# Substitutions in a helical minibinder against a Planctomycetota zinc/iron-chelating domain-containing protein

A surface that mixes aromatic and charged side chains poses two problems at once: a binder has to cover the rings, and it has to leave nearby charges either paired or in water. The site studied here, on a zinc/iron-chelating domain-containing protein from Planctomycetota, was such a surface, with tryptophan, phenylalanine and methionine set among acidic and basic residues.

Target sequence, possibly one domain of the protein: MKYDELEKLAEEKESENWDFRKFLKFHDELSEDELDKLVSKIASKYESEIECTSCGRCCKKLKPTLEQQDQQRLADRLEMTVVQLREQHLEYDESDDEPRWQMRDVPCPFQEDNKCTVYKDRPQDCRGYPYLHEPGFNGRTMGMIERTFTCPIVFNVMEELKEEVALDDDIEYDCW

Starting binder, 75 residues: DRQERLIDRIQRLIDRIEEEKPRSKRIRRALRKIKRYFDDVRDNLGRLSRRRGERQLESIERMLRRLERRNRREQ

Here is the predicted structure of the unmutated complex.
């Protein structure tokens, strides 16, 4: 799937996904744990069908954050110091409440033919993204809608999740 | 600013419903859920386009007006 096709499809589904987010906040059909398990199951399905090493979309669009351990690991992999890594590849982002180091360049300089050249040593943020297996999915749905524009796994998970929970498209539906 | 006006109206609706002291557990629970949703949207307005933020606030206002009508019928 081309990047432009995903973004267009995500735009077409955005209003429906916001209705679904509202449904999840107000309906009690699934417990938090049941939702998390369902999301993880669906995510595993699409992770087996969509190869991230051939996708490369997040590497082209996003600036992952790097904790100190990420910086040391990546610096060692690249045979440089953490100071050199920061000078050559990172920036310190102070734009929100929690300042942190992140990759400076978009697209990421460590990709070749949509494959990460430092895959085993990638930052934890790259390893965890798009965060479909952690508990608390219902608290992350705003971010998940955003990620449907970049990650085809998230897009498909959201589409299948809506089918599994039999979403009514009526956001005005009174469930009280 | 339209977002600010929506936020003000929503807050006034919440205050008005609370002043009516709803006796129904169902209505009180719904109000708590709507208030949490309102807080979530407000805290994240910077991550939303202006149009999307307004749509979410308008949805909250509609839910509150419906809840207020239901509460008045049940009081």
């Amino acid at each position: 799937m081309k990047y432009d096709e995903l973004e267009k499809l995500a735009e077409e589904k955005e209003s429906e996904n916001w209705d679904f987010r509202k449904f999840l906040k107000f309906h009690d059909e699934l417990s938090e744990d049941e939702l998390d398990k369902l999301v993880s199951k669906i995510a595993s399905k699409y992770e087996s069908e969509i190869e991230c090493t051939s996708c490369g979309r997040c590497c082209k669009k996003l600036k992952p954050t790097l904790e100190q351990q990420d910086q040391q690991r990546l610096a060692d992999r690249l045979e440089m110091t953490v100071v050199q890594l920061r000078e050559q590849h990172l920036e310190y982002d102070e734009s929100d409440d929690e300042p942190r180091w992140q990759m400076r360049d978009v697209p990421c300089p460590f990709q070749e033919d949509n494959k990460c050249t430092v895959y085993k040593d990638r930052p934890q943020d790259c390893r965890g993204y798009p965060y479909l297996h952690e508990p608390g999915f219902n608290g992350r749905t705003m971010g998940m809608i955003e990620r449907t524009f970049t990650c085809p796994i998230v897009f498909n998970v959201m589409e299948e999740l809506k089918e599994e929970v039999a979403l009514d498209d009526d956001i005005e539906y009174d469930c009280w | 600013d339209r977002q600010e006006r929506l936020i003000d109206r929503i807050q006034r609706l919440i205050d008005r419903i609370e002043e009516e002291k709803p006796r129904s557990k169902r209505i009180r629970r719904a109000l708590r859920k709507i208030k949490r949703y309102f807080d979530d949207v407000r805290d994240n307005l910077g991550r939303l386009s202006r149009r999307r933020g307004e749509r979410q606030l308008e949805s909250i206002e509609r839910m509150l007006r419906r809840l207020e009508r239901r509460n008045r019928r049940e009081q």

All structures and effects on binding described here came from computation, not experiment.

The starting binder faced the target with helices 2 and 3. Binder K33, I34, Y37 and M63 gathered around target F26, while binder L48, R52 and Q56 lay against target W18. Other contacts reached target M142 and W176, and salt bridges formed with target R21, D28 and E146. Each trial was made on, and compared with, the best design up to that point, called the reference. All substitutions were in the binder.

## 1. D39->Y

D39->Y scored above the starting design and became the reference. Neither the aspartate nor the tyrosine at this helix 2 position made a lasting contact with the target, although binder L67 now rested against target W176. Any benefit was presumably indirect, since the contacts at position 39 did not explain it.

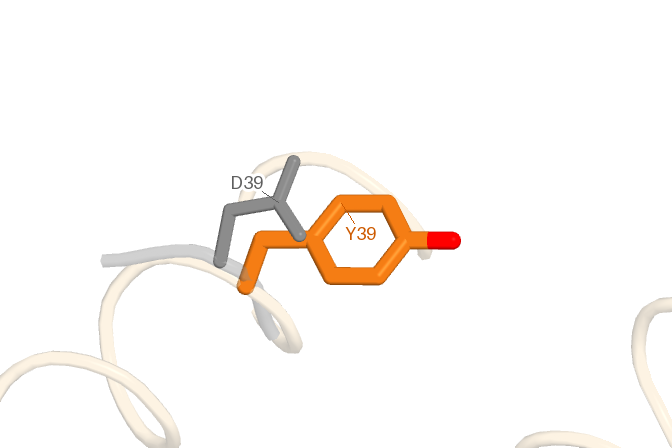
The D39->Y substitution, with the old side chain in gray and the new one in orange; target residues, blue in close-ups, are too distant to appear here. The close-ups each come from a single predicted structure, whose polar contacts are dashed; the discussion ignores those that don't recur across predictions.

## 2. K33->R, N44->G and M63->S

Together, K33->R, N44->G and M63->S scored far below the reference and were discarded. In helix 2, K33 had lain against target F26, hydrogen-bonded to its backbone and paired with target D28, while N44 had touched target M142. In helix 3, M63 had covered target K22 and F26. The variant could not be placed reliably on the target. Glycine tends to destabilize helices and serine offers little nonpolar surface, but the three effects could not be separated.

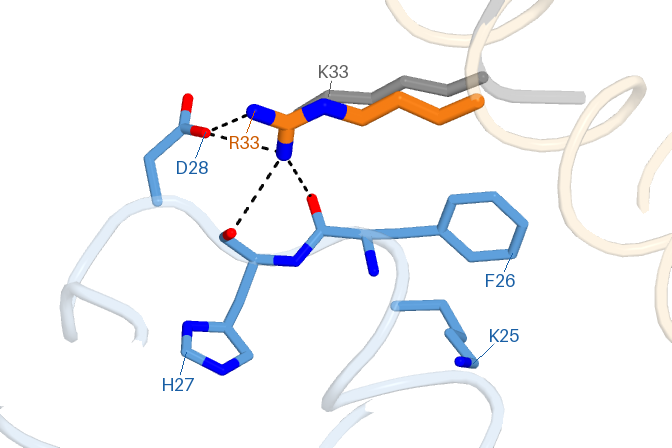
K33->R, shown with target K25, F26, H27 and D28.

## 3. N44->I, R47->N and R66->H

The variant carrying N44->I, R47->N and R66->H was predicted to bind far worse, so the reference stood. N44 and R47 in helix 2 had both contacted target M142, and R47 had formed a salt bridge with target E146. R66 in helix 3 had only grazed target D174. No dependable binding geometry emerged. A short, neutral asparagine cannot replace an arginine in a salt bridge, which may have contributed.

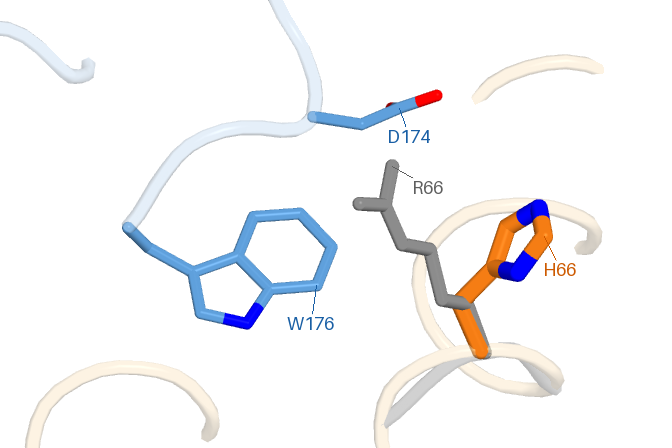
R66->H near target D174 and W176, with the variant superimposed on the earlier design's pose.

## 4. A30->S, Q56->L and M63->L

A30->S, Q56->L and M63->L were jointly predicted to diminish binding greatly and were not kept. In the reference, A30 in helix 2 sat against target W176; in helix 3, Q56 met target W18, and M63 met target K22 and F26. The modelled complex was too uncertain to show new contacts. A hydroxyl beside tryptophan, or a branched leucine in place of flexible methionine, might have fitted poorly, but no single cause was established.

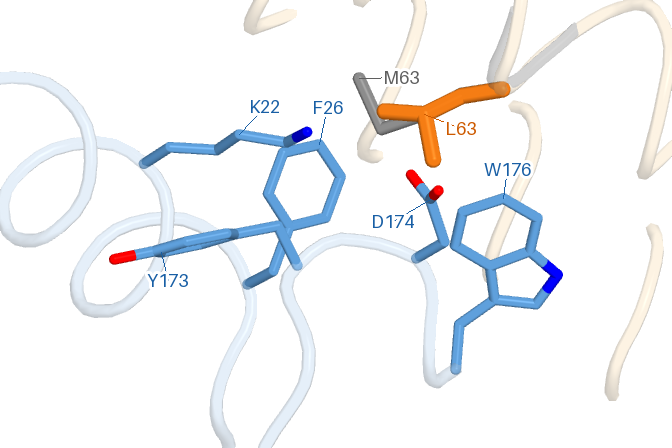
M63->L overlaid on the earlier design's pose, with target K22, F26, Y173, D174 and W176.

## 5. R55->Y

R55->Y scored below the reference and was set aside. The arginine, in helix 3, had no persistent target partner, and the tyrosine only brushed target D19. So marginal a contact may not have compensated for removing a well-solvated, helix-favoring residue near an acidic side chain.

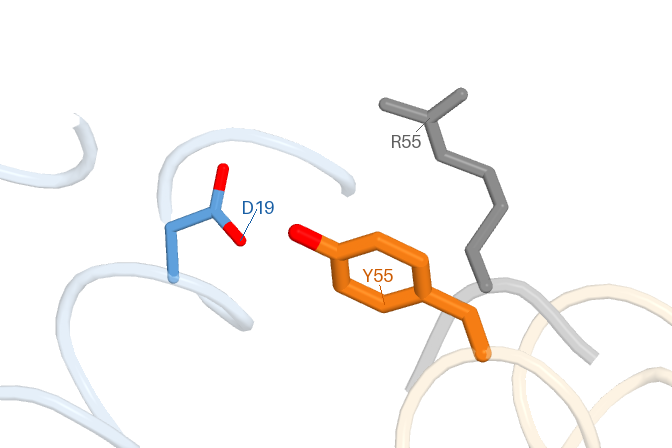
R55->Y and target D19.

## 6. Y37->Q, D40->E and R66->D

With Y37->Q, D40->E and R66->D, the binder scored far below the reference, which was retained. In helix 2, Y37 had spanned target K22, K25 and F26, and D40 had paired with target R21. Binder R66 had lightly touched target D174. The variant had no trustworthy placement. Loss of the ring, altered salt-bridge geometry and a new negative charge near target D174 were all possible causes.

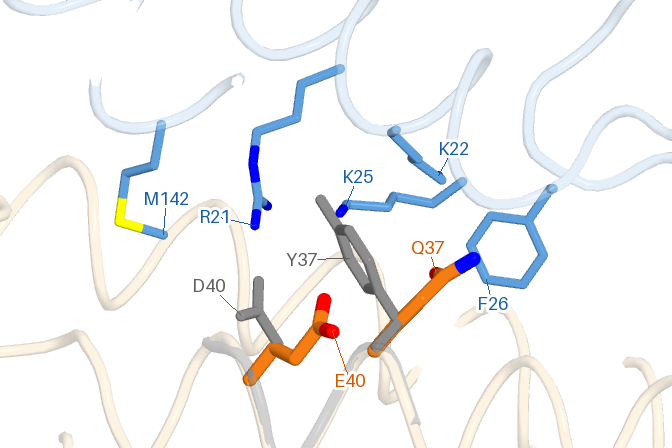
Y37->Q and D40->E mapped onto the earlier design's pose, beside target R21, K22, K25, F26 and M142.

## 7. Y37->F, Q56->F and M63->E

The combination of Y37->F, Q56->F and M63->E was predicted to bind much worse and was dropped. Binder Y37 and M63 had shared the surface of target K22 and F26, while binder Q56 adjoined target W18. How the variant would sit remained unresolved. Burying a carboxylate against phenylalanine is generally costly, though the missing hydroxyl at position 37 or the bulky ring at 56 could also have mattered.

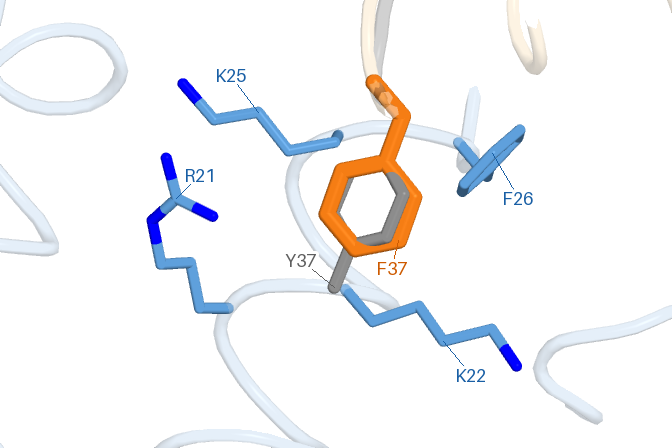
Y37->F with target R21, K22, K25 and F26, after superposition on the earlier design's pose.

## 8. V41->I, R52->I and R55->Y

V41->I, R52->I and R55->Y were together predicted to boost binding greatly, and all three entered the reference. In helix 2, V41 had lacked a stable target contact, whereas isoleucine, one carbon larger, reached target W18. In helix 3, R52 had touched target W18 and hydrogen-bonded to target S15; I52 gave up that bond and packed against target E14 and W18. Binder Y55, unlike the arginine it replaced, lay against target D19 and hydrogen-bonded to it. Binder R51 also gained a salt bridge with target E14 and a hydrogen bond to target S15.

A plausible reading was that the isoleucines gave the target's indole ring a better nonpolar cover while R51 took over the polar duties. R55->Y had been unfavorable alone, so the gain appeared to require at least one of the isoleucines.

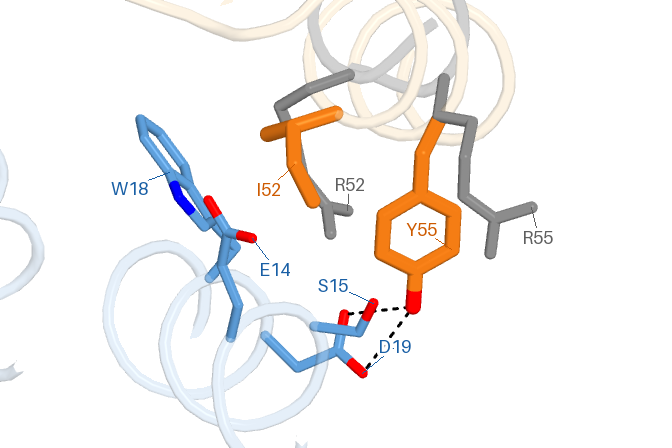
R52->I and R55->Y, shown with target E14, S15, W18 and D19.

## 9. R26->Q

R26->Q scored about level with the reference and was not adopted. The arginine, in helix 2, had leaned on target W176 and hydrogen-bonded to its backbone, whereas glutamine scarcely reached it. These contacts with a target loop apparently contributed little.

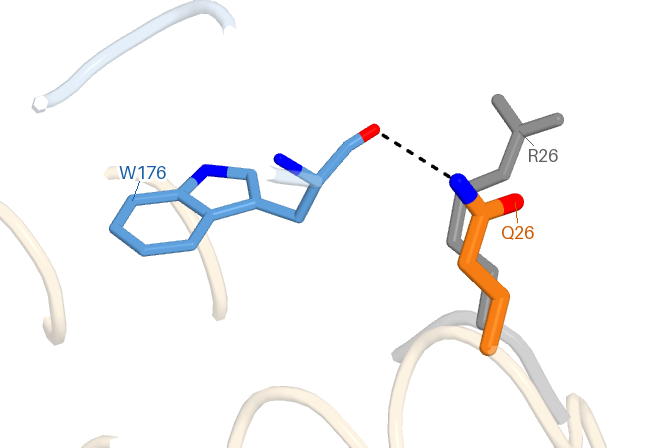
R26->Q beside target W176.

## 10. Q56->V

The Q56->V variant was predicted to bind better and became the reference. Both side chains at this helix 3 position contacted target W18, and binder M63 regained contact with target K22. Valine probably suited the indole because it supplied a compact nonpolar surface with no amide to desolvate. Leucine and phenylalanine had been tried here only alongside other substitutions, so a preference for small size remained uncertain.

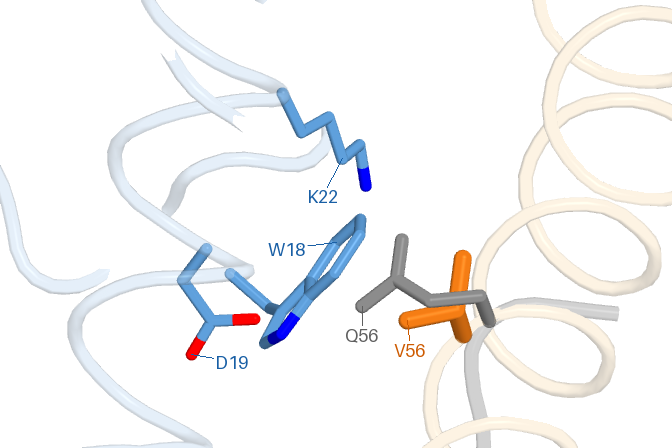
Q56->V among target W18, D19 and K22.

## 11. Y37->F

On its own, Y37->F was predicted to diminish binding, and tyrosine was kept. Phenylalanine met the same target residues, K22, K25 and F26, so the contacts did not account for the loss. The hydroxyl may have made the ring better suited to the partly solvated space beside the lysines.

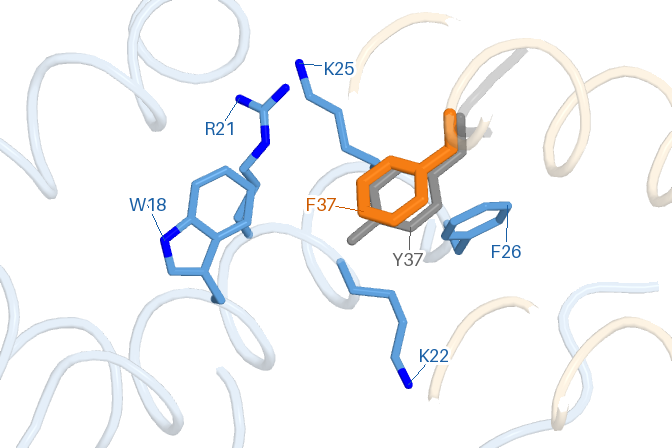
Y37->F, shown with target W18, R21, K22, K25 and F26.

## 12. R26->M

R26->M left predicted binding essentially unchanged, and the reference stayed. In this reference the arginine only skimmed target W176, and methionine did likewise. Together with the glutamine result, this suggested a tolerant position at the edge of the interface.

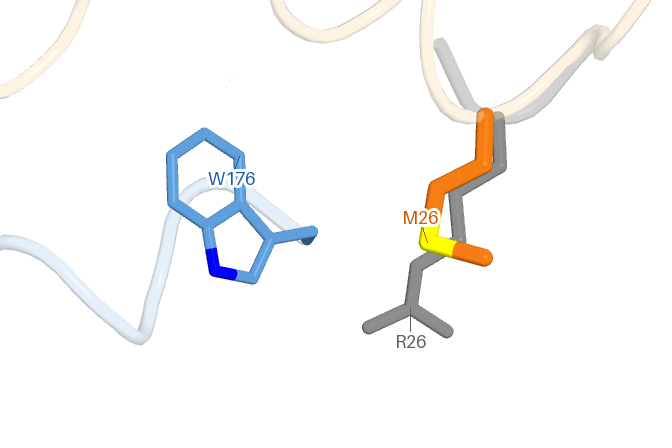
R26->M next to target W176.

## 13. R62->P

R62->P scored on a par with the reference and was not carried forward. Neither residue at this helix 3 position engaged the target consistently. Elsewhere, binder I34 lost contact with target C175, and binder R51 lost its salt bridge with target E14. Proline usually disrupts helices, and the contacts gave no reason why it was tolerated here.

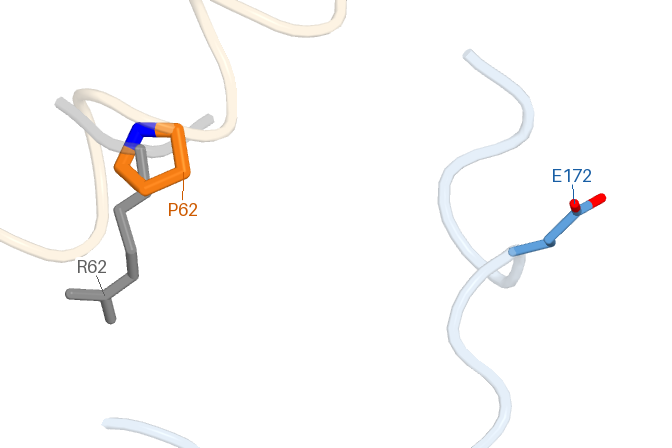
R62->P and target E172.

## 14. S59->D

With S59->D, the binder was predicted to bind about as well as before, and serine was retained. In helix 3, its hydrogen bond to target K22 gave way to a salt bridge and packing with the same lysine. However, the new carboxylate lay close to target D19, and binder Y37 lost contact with target K25. The added attraction may have been offset by like-charge repulsion and the lost packing.

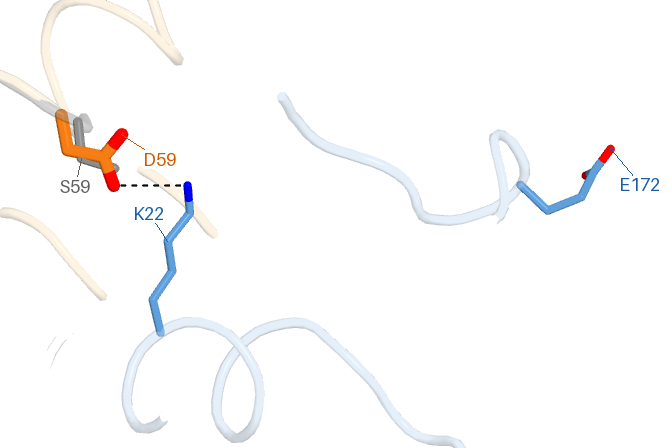
S59->D with target K22 and E172.

## 15. Y55->R

The reversion Y55->R scored about the same as the reference, which kept its tyrosine. Y55 had lain against target S15 and D19 and hydrogen-bonded to the latter; arginine preserved the first contact and formed a salt bridge with target D19. Binder K33 regained its pairing with target D28, while binder I34 and I41 lost contact with target C175 and W18, respectively. Tyrosine thus seemed dispensable in this background, again pointing to one or both isoleucines as the source of the gain in trial 8.

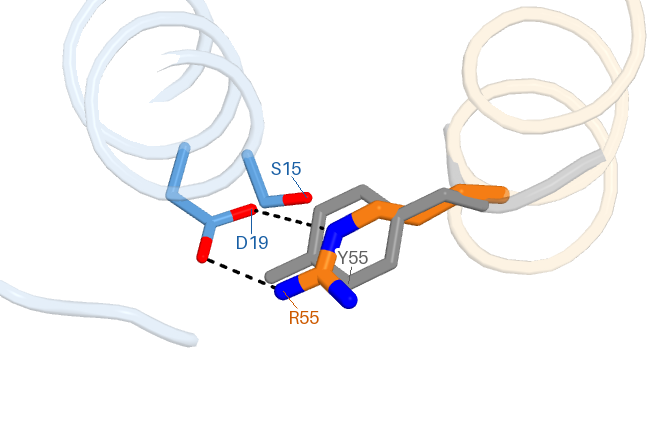
Y55->R alongside target S15 and D19.

## The final design and what the target favors

The best design was that of trial 10, which carried D39->Y, V41->I, R52->I, R55->Y and Q56->V. It scored far above the starting binder, and its interface was predicted with confidence.

Final sequence: DRQERLIDRIQRLIDRIEEEKPRSKRIRRALRKIKRYFYDIRDNLGRLSRRIGEYVLESIERMLRRLERRNRREQ

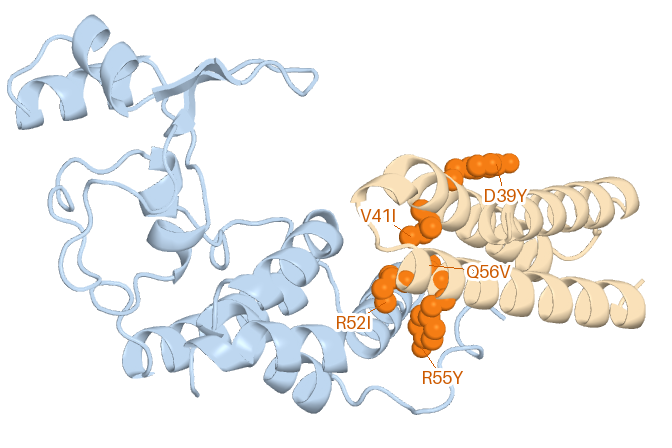
The final complex, with the target in pale blue, the binder in pale orange and the side chains that differ from the start as orange spheres.

The predictions favored aliphatic side chains around target W18: isoleucines at binder positions 41 and 52, tested only together, and valine at 56, alongside L48. Around target K22 and F26, they favored tyrosine over phenylalanine at binder position 37, in a cluster with K33, I34 and M63. Binder R66, L67 and R70 covered target W176, and binder R29, D40, R47 and R51 supplied complementary charges for target D28, R21, E146 and E14, respectively. Tyrosine was preferred to aspartate at binder position 39 without an evident contact, whereas positions 26 and 62 tolerated the changes tried.

The predictions gave no reward for an acid at binder position 59, near target D19, and disfavored tyrosine at 55 without the accompanying isoleucines. Above all, they argued against replacing several established contacts around target F26 or M142 at once: every variant that altered binder M63 or N44 scored far below its reference, although neither position was tested alone.